User: The target is an HMA domain-containing protein from Calidithermus, and the binder is an antibody Fv with two chains, VH and VL. Here are the starting sequences, with residues numbered sequentially along each chain.

Target: MSALSRIKRIIVTLSGPNLKAAQLERLRAELEALPGVIGAFISAQTEMAHVVFDSERIKWAQIQKRLEEAGLEVKTLGLGGEHLDPLRAQGA

Starting design: VH: QVQLVESGGGVVQPGRSLRLSCAASGFTFSDYIMHWVRQAPGKGLEWVAVIWYDGDNKYYTDSVKGRFTISRDNSKNTLYLQMNTLRAEDTAVYYCARNLSDKSEYDLLGMDVWGKGTTVTVSS VL: DIQMTQSPSSLSASVGDRVTITCRASQSIFHFLNWYQQKPGKAPKLLIYAARSLQSGVPSRFSGSGSGTDFTLTISSLQPEDFATYYCQQDLIILRTFGGGTKVEIK

The predicted pose of the binder on its target:
Amino acid sequence: MSALSRIKRIIVTLSGPNLKAAQLERLRAELEALPGVIGAFISAQTEMAHVVFDSERIKWAQIQKRLEEAGLEVKTLGLGGEHLDPLRAQGA
Amino acid sequence: QVQLVESGGGVVQPGRSLRLSCAASGFTFSDYIMHWVRQAPGKGLEWVAVIWYDGDNKYYTDSVKGRFTISRDNSKNTLYLQMNTLRAEDTAVYYCARNLSDKSEYDLLGMDVWGKGTTVTVSS
Amino acid sequence: DIQMTQSPSSLSASVGDRVTITCRASQSIFHFLNWYQQKPGKAPKLLIYAARSLQSGVPSRFSGSGSGTDFTLTISSLQPEDFATYYCQQDLIILRTFGGGTKVEIK
């Protein structure tokens, strides 16, 4: 697999009370500080997050846990009943 | 053969409405995210809207929010674009396009199948 | 929003020439970039996805390179059928944007 195949982007919808821009910006910065997260894009306007990460350095479950610890409910977008779960695809 | 065919374009006055249709064949339509892309005369491509395979998640470019509605009927293999309150700047060829990845993939890259387009002209 | 800037806006080249077209994003889009070819009066055709991956049925003379903010589409030996306009398009965020296009004219 090329280096590009280990870099994953996951799109999630976010819900929860008080999706305020300042809180989301702090969360975005915290996500980008996680070893293995390459970029995070969170918008209160669209209520979405786009997270780019190195799948060999961090598991999606760790990123999702951080979002949930911030009080957000997270739903992966664009994945029907069958999708590439980063956790399962990496043998977690 | 994988195919998308748009219809419903025409000439309309500003403020009026049109509904575009895109008939899909040759693939499992309900497995794919679908897009609308437009191209004004002599101009480049502009992405308009996207809809997820289940019809519930819909997103639009800013210039059409509140006026256009993307929808789909998976039982009829058809994508729609309801265009309300049309303006002169909405004049374009409208393409429907299939997302490269189906629902079994995480990557939402590229639009690999395009229709031939349908022309919408908004003029007095 | 992520703006995509293509250069040059147009170019002329001879059959057999090596042609390069560049695309710059206003912020890093990693490898989430696509290239399309559009011939006059026709729908766009996907050439390259994920910056470097060649779409099925696309001739091997087409290649993509780059990551981050700077990307290049290369045609190693221009053919008469490559007369077209080429567009880059970011796919990092849900709100997709295209570059302004590069028109390639055959001398």

How does this starting design sit on the target?

Advisor: No reliable placement emerges for it, so none of its contacts can be trusted yet. Bear in mind that the structures and the effects on binding described here are all calculated; no experiment stands behind them.

User: Take two changes in CDR-H2 of VH, Y53D and Y59D. What happens?

Advisor: Y53D+Y59D is predicted to be tolerated, ranking about level with the starting design, which remains the best design so far. Both changes swap a large aromatic side chain for a small, negatively charged one. Neither the old nor the new residues have a dependable position on the target, so the contacts don't explain the result.

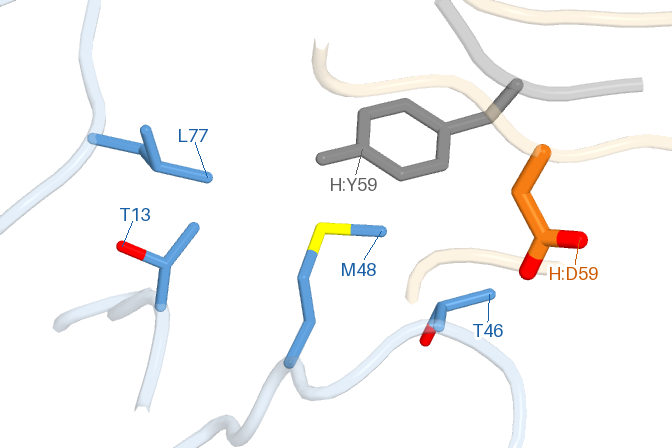
VH Y59D, with the old side chain in gray, the new one in orange and target residues Thr13, Thr46, Met48 and Leu77 in blue. Only one of the repeated predictions is pictured each time, with dashes for its possible hydrogen bonds; the text goes by what most predictions agree on, which may be fewer bonds.

User: What if VH position 59 becomes histidine instead, alongside a change in CDR-L3 of VL: Y59H and R96Y?

Advisor: VH Y59H+VL R96Y is predicted to be advantageous, and both changes carry forward. A usable placement now appears, with VH His59 lying against Thr46 and Met48 of the target. VL Tyr96 has no lasting contact with the target. That makes His59 the more visible contributor, but the pair isn't separated, and the contacts don't say why histidine should beat tyrosine, which is also aromatic.

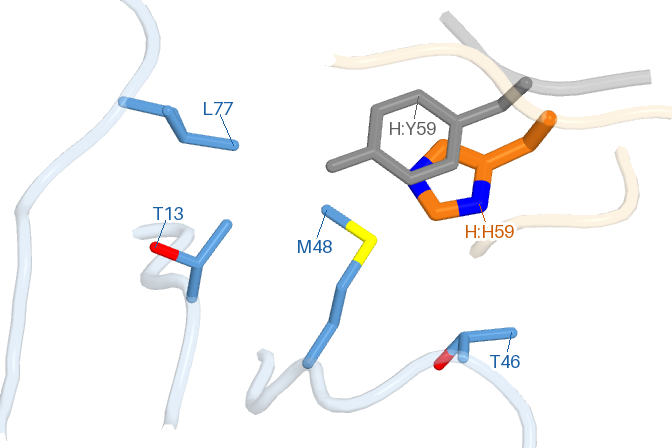
VH Y59H near target residues Thr13, Thr46, Met48 and Leu77.

User: Next, two VH changes: D54Y in CDR-H2 and K103Q in CDR-H3?

Advisor: The prediction for D54Y+K103Q is tolerated, so the best design so far stays as it is. VH Asp54 forms a salt bridge with the target's Lys75, while Tyr54 only grazes His83. However, VH Asp56 now pairs with Lys75, and this replacement charge pairing may be why little changes overall. At position 103, lysine's faint touches on Leu79, Gly80 and Leu84 disappear with glutamine.

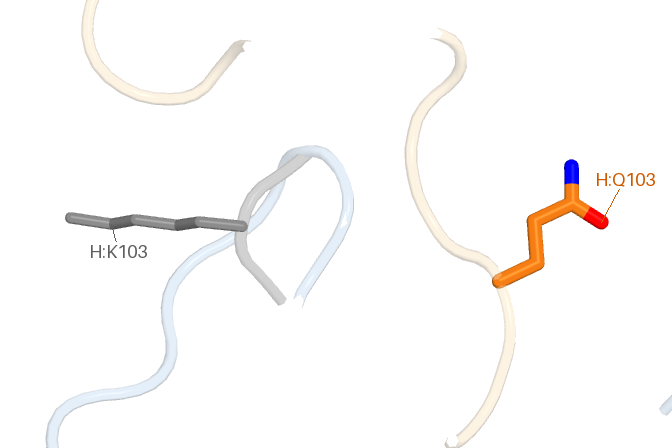
VH K103Q, with the old binder laid onto the new pose and no target residue close enough to be drawn.

User: Now a candidate spanning both chains: VH Y53I and D107T, with VL F30L in CDR-L1?

Advisor: VH Y53I+D107T+VL F30L is predicted to be damaging, and it is set aside. In the best design so far, VH Tyr53 uses its side chain to hydrogen-bond to the backbone of Gly78, VH Asp107 lightly touches Ile7, Lys8 and Arg9, and VL Phe30 packs against Ile38, Phe41 and Val52. With the changes, the placement is no longer reliable. One likely factor is that isoleucine's side chain cannot hydrogen-bond as tyrosine's does, but the three changes can't be told apart.

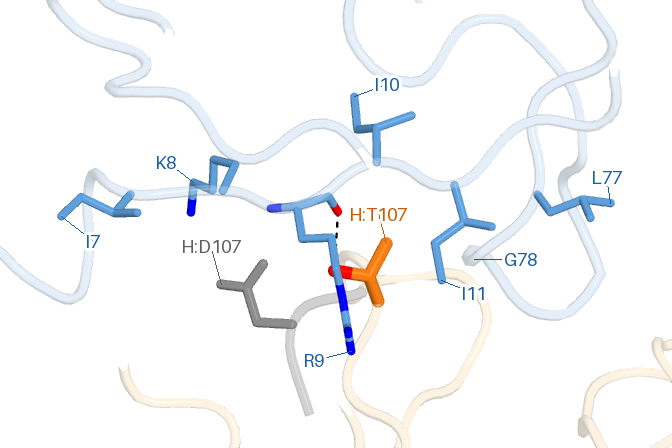
VH D107T near target residues Ile7, Lys8, Arg9, Ile10, Ile11, Leu77 and Gly78.

User: And two changes within CDR-H3 of VH, N99I and K103S?

Advisor: N99I+K103S is predicted to be advantageous and becomes the best design so far. Oddly, the local contacts don't account for it: position 99 has no steady contact before or after, and Ser103 keeps only a light touch on Leu84. The visible gain is elsewhere, where the backbone of VL Ile94 now hydrogen-bonds to the target's His50.

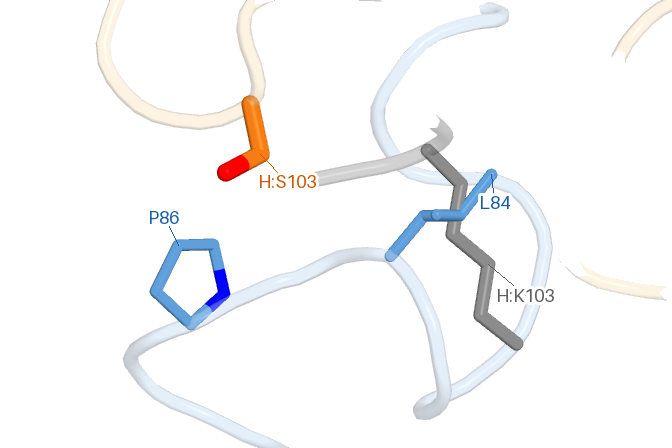
VH K103S, with the old binder laid onto the new pose, near target residues Leu84 and Pro86.

User: Staying in CDR-H3, what about S101G with S103E?

Advisor: Expect S101G+S103E to be tolerated; on this prediction, the best design so far doesn't change. Gly101 gains a slight touch on Leu79. Glu103 trades a light contact with Leu84 for equally light ones with Gly80, Gly81 and Arg88. Its charge is opposite to Arg88's, but no salt bridge forms, which may be why the effect is small.

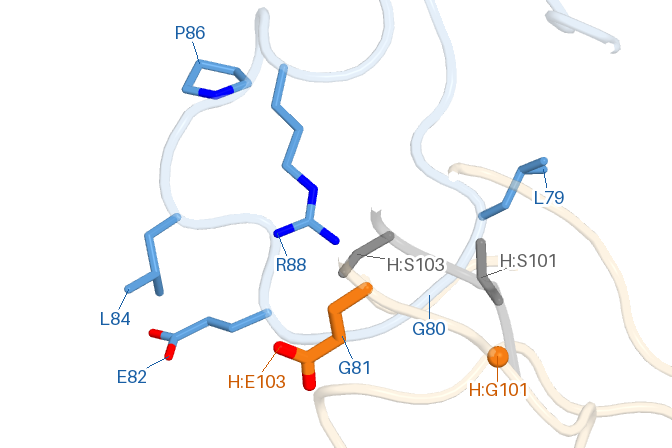
VH S101G+S103E near target residues Leu79, Gly80, Gly81, Glu82, Leu84, Pro86 and Arg88.

User: Suppose VH W52I in CDR-H2 is combined with VL L92Q in CDR-L3?

Advisor: VH W52I+VL L92Q is predicted to be strongly damaging, so neither change is kept. VH Trp52 packs on Leu77, while VL Leu92 packs on Phe41 and hydrogen-bonds to Arg9 through its backbone. The new candidate has no trustworthy placement. Polar glutamine probably suits greasy Phe41 less well than leucine does, though the loss of Trp52 could matter as much.

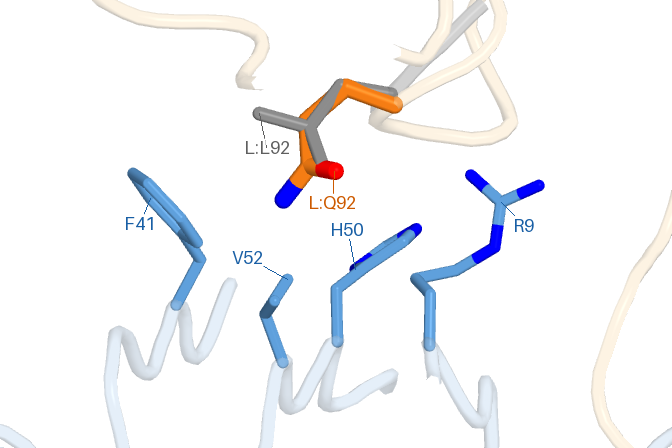
VL L92Q near target residues Arg9, Phe41, His50 and Val52.

User: What about neighbouring changes in CDR-L1 of VL, F30Y and H31K?

Advisor: F30Y+H31K is predicted to be tolerated, leaving the best design so far in place. Tyr30 still packs on Ile38, Phe41 and Val52, plausibly because it keeps the aromatic ring. Position 31 exchanges one kind of contact for another: His31 packs on Leu4 and Ile7, whereas the side chain of Lys31 hydrogen-bonds to the backbone of Ile7.

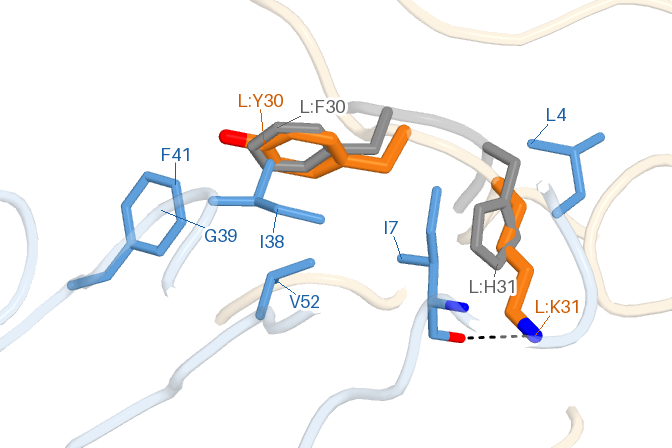
VL F30Y+H31K near target residues Leu4, Ile7, Ile38, Gly39, Phe41 and Val52.

User: And in CDR-L3 of VL, L92H with I93S?

Advisor: Strongly damaging is the prediction for L92H+I93S, and the candidate is dropped. Leu92 and Ile93 both pack on Phe41, and Ile93 also reaches His50. Neither replacement has a dependable position. Both are more polar than the originals, which probably weakens a greasy contact, but the prediction doesn't show which one costs more.

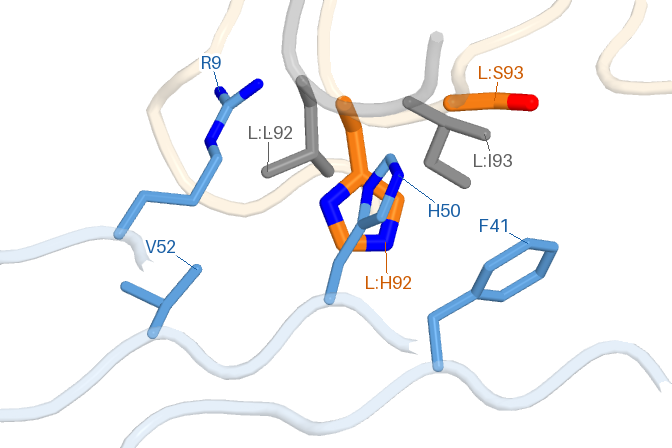
VL L92H+I93S near target residues Arg9, Phe41, His50 and Val52.

User: Could VH S101G and S103E be joined by VL H31K?

Advisor: VH S101G+S103E+VL H31K is predicted to be tolerated, and the best design so far stands. On VH, Gly101 and Glu103 make no steady contact, and the faint touch on Leu84 is lost. On VL, the side chain of Lys31 hydrogen-bonds to the backbone of Leu4 and Ile7 while still packing on Leu4. That polar gain may simply be too small to shift the balance.

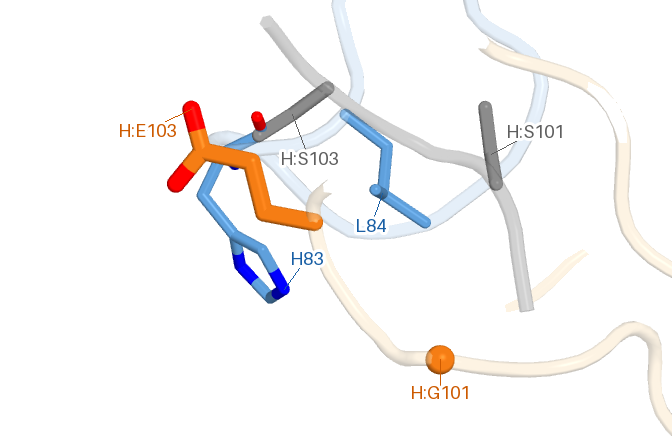
VH S101G+S103E, with the old binder laid onto the new pose, near target residues His83 and Leu84.

User: Now VH S103L with two VL changes, H31F in CDR-L1 and I94R in CDR-L3?

Advisor: VH S103L+VL H31F+I94R is predicted to be strongly damaging and goes no further. Before the changes, VH Ser103 barely meets Leu84, VL His31 packs on Leu4 and Ile7, and VL Ile94 packs on Met48 with a backbone hydrogen bond to His50. No reliable placement survives. Putting a charged arginine where isoleucine meets greasy Met48 is a plausible cause, but nothing isolates it.

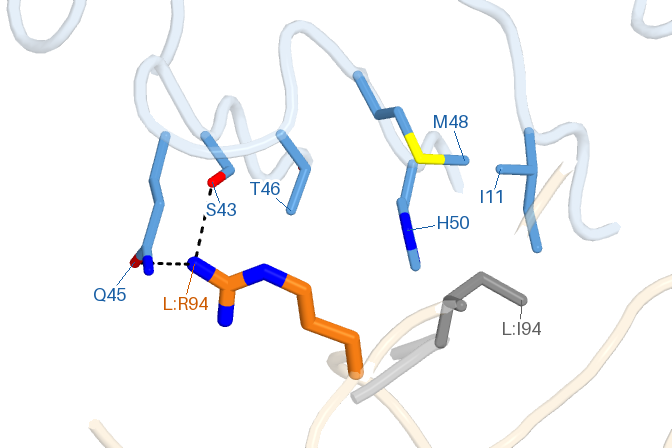
VL I94R near target residues Ile11, Ser43, Gln45, Thr46, Met48 and His50.

User: What does VH N57W in CDR-H2 do together with VL L92D?

Advisor: VH N57W+VL L92D is predicted to be strongly damaging, so the best design so far is unchanged. VH Asn57 packs on Leu77, and VL Leu92 again supplies the packing on Phe41. Neither new residue settles into a reliable position. A negative charge is likely a poor match for Phe41, though the bulky tryptophan on VH may also contribute.

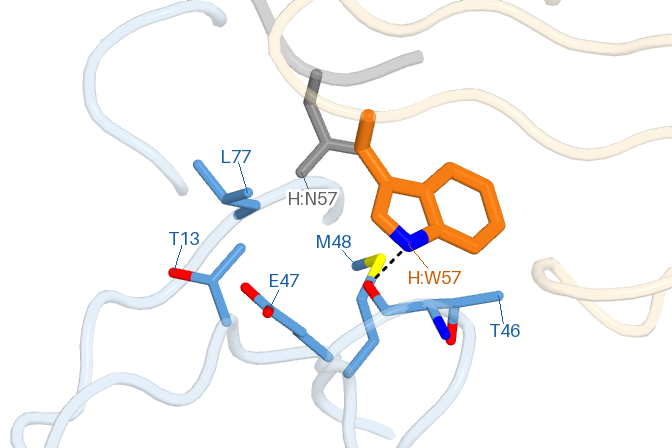
VH N57W near target residues Thr13, Thr46, Glu47, Met48 and Leu77.

User: Consider VH Y106F in CDR-H3 with VL F30R in CDR-L1.

Advisor: VH Y106F+VL F30R is predicted to be strongly damaging, and both changes are discarded. VH Tyr106 packs on Ile10, and VL Phe30 covers Ile38, Phe41 and Val52. The placement becomes unreliable. Arginine's charge probably fits that greasy patch badly, but the loss of tyrosine's hydroxyl can't be excluded.

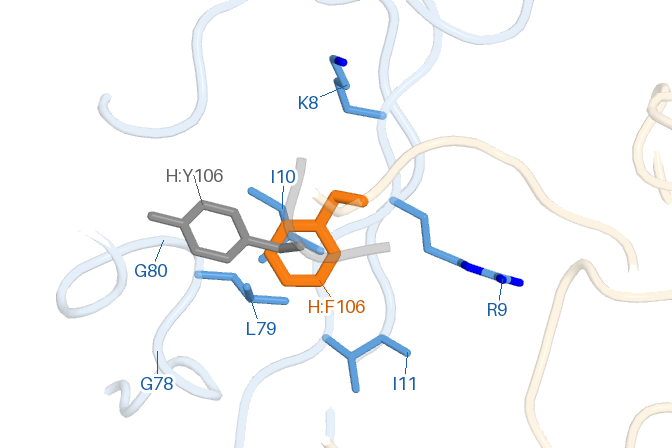
VH Y106F near target residues Lys8, Arg9, Ile10, Ile11, Gly78, Leu79 and Gly80.

User: How about VH D107E with VL H31K and D91E?

Advisor: VH D107E+VL H31K+D91E is predicted to be advantageous, and all three changes carry forward. VH Asp107 only brushes Arg9, whereas Glu107 forms a salt bridge with Lys8. VL Lys31 hydrogen-bonds through its side chain to the backbone of Leu4 and Ile7, and VL Glu91 keeps the backbone hydrogen bond to Arg9. The new pairing of opposite charges is a likely contributor, but the credit can't be divided.

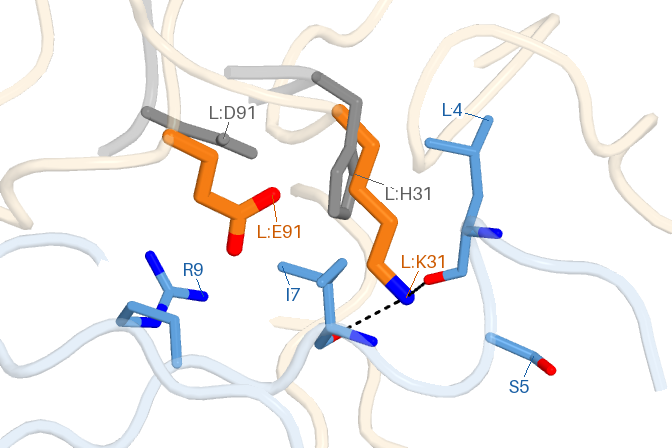
VL H31K+D91E near target residues Leu4, Ser5, Ile7 and Arg9.

User: On that background, what do VH S101G and S103E do?

Advisor: Here S101G+S103E is predicted to be advantageous, and both changes join the best design so far. Ser101 and Ser103 each pack on Leu79. Gly101 lightly touches Leu79 through Glu82, while Glu103 packs on Gly78 and Leu79, and its side chain hydrogen-bonds to the backbone of Leu79 and Gly80. VH Asp31 also gains a backbone-to-backbone hydrogen bond with Gly81, although VH Tyr53 loses its bond to Gly78. The same pair is only tolerated earlier, so its value seems to depend on how the loop sits.

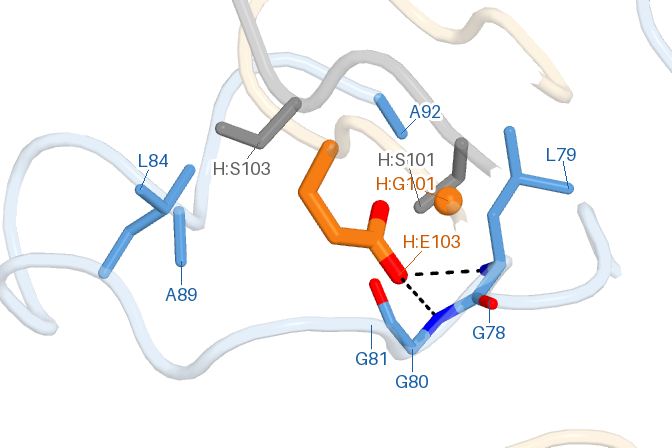
VH S101G+S103E near target residues Gly78, Leu79, Gly80, Gly81, Leu84, Ala89 and Ala92.

User: And three VL changes together: F30Y, I93L and L95P?

Advisor: F30Y+I93L+L95P is predicted to be strongly damaging, so it is not adopted. Tyr30 and Leu93 keep their predecessors' packing, but Pro95 loses Leu95's contact with Thr46. The whole pose shifts: VH Tyr32, Ile33 and Trp52 lose contacts with Gly81, Leu79 and Gly78, and VL Lys31 ends up near the like-charged Lys8. Proline's rigidity may be involved, but that remains unproven.

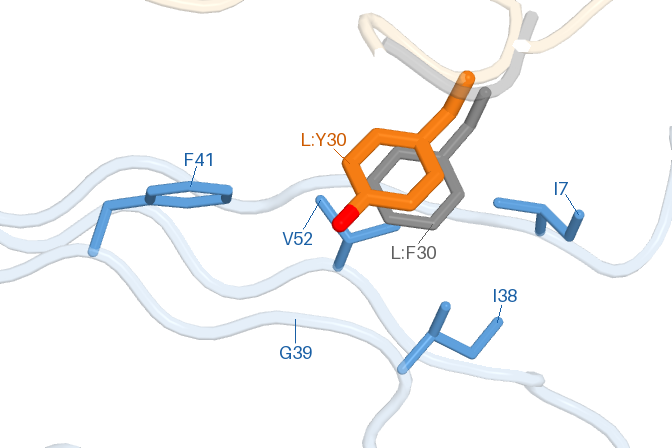
VL F30Y near target residues Ile7, Ile38, Gly39, Phe41 and Val52.

User: Which design finishes as the best, and what does this target want from a binder?

Advisor: The best overall is the candidate that adds VH S101G+S103E to the earlier gains, and it is predicted to be strongly advantageous over the starting design.

Final design: VH: QVQLVESGGGVVQPGRSLRLSCAASGFTFSDYIMHWVRQAPGKGLEWVAVIWYDGDNKHYTDSVKGRFTISRDNSKNTLYLQMNTLRAEDTAVYYCARILGDESEYELLGMDVWGKGTTVTVSS VL: DIQMTQSPSSLSASVGDRVTITCRASQSIFKFLNWYQQKPGKAPKLLIYAARSLQSGVPSRFSGSGSGTDFTLTISSLQPEDFATYYCQQELIILYTFGGGTKVEIK

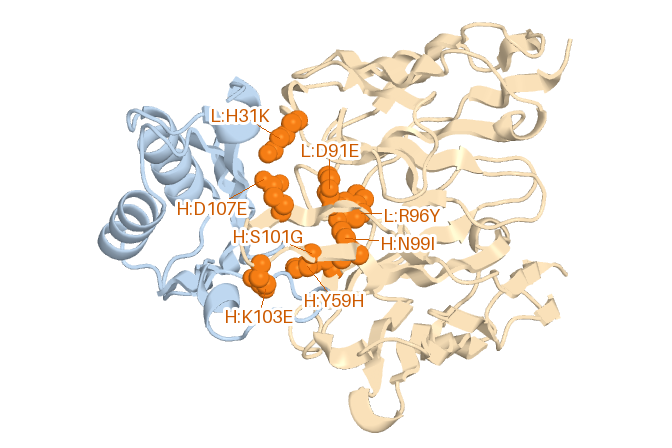
The whole final complex, with the target in pale blue, the binder in pale orange and the side chains that differ from the start as orange spheres.

The predictions favor a greasy VL surface against the target's strands. Position 30 wants an aromatic ring over Ile38, Phe41 and Val52; tyrosine keeps that contact, while leucine and arginine appear only in damaging candidates. Leu92 and Ile93 should stay greasy against Phe41. Glutamine, histidine and aspartate at 92 all coincide with large predicted losses, though always alongside another change. Ile94 and Leu95 meet Met48 and Thr46, so arginine at 94 and proline at 95 look risky, with the same doubt.

On VH, Ile33, Trp52, Tyr106 and Leu108 cover the Leu77 to Leu79 stretch, which calls for large, greasy or aromatic side chains. Glu103 adds polar contacts to the backbone there, but its benefit depends on the background. Near Lys8, acids suit best: Glu105 and Glu107 both form salt bridges. VL Lys31 complements the backbone of Leu4 and Ile7.

Above all, avoid placing charged or strongly polar side chains against the greasy strand patch, and treat each single-residue lesson as provisional where changes are tested together.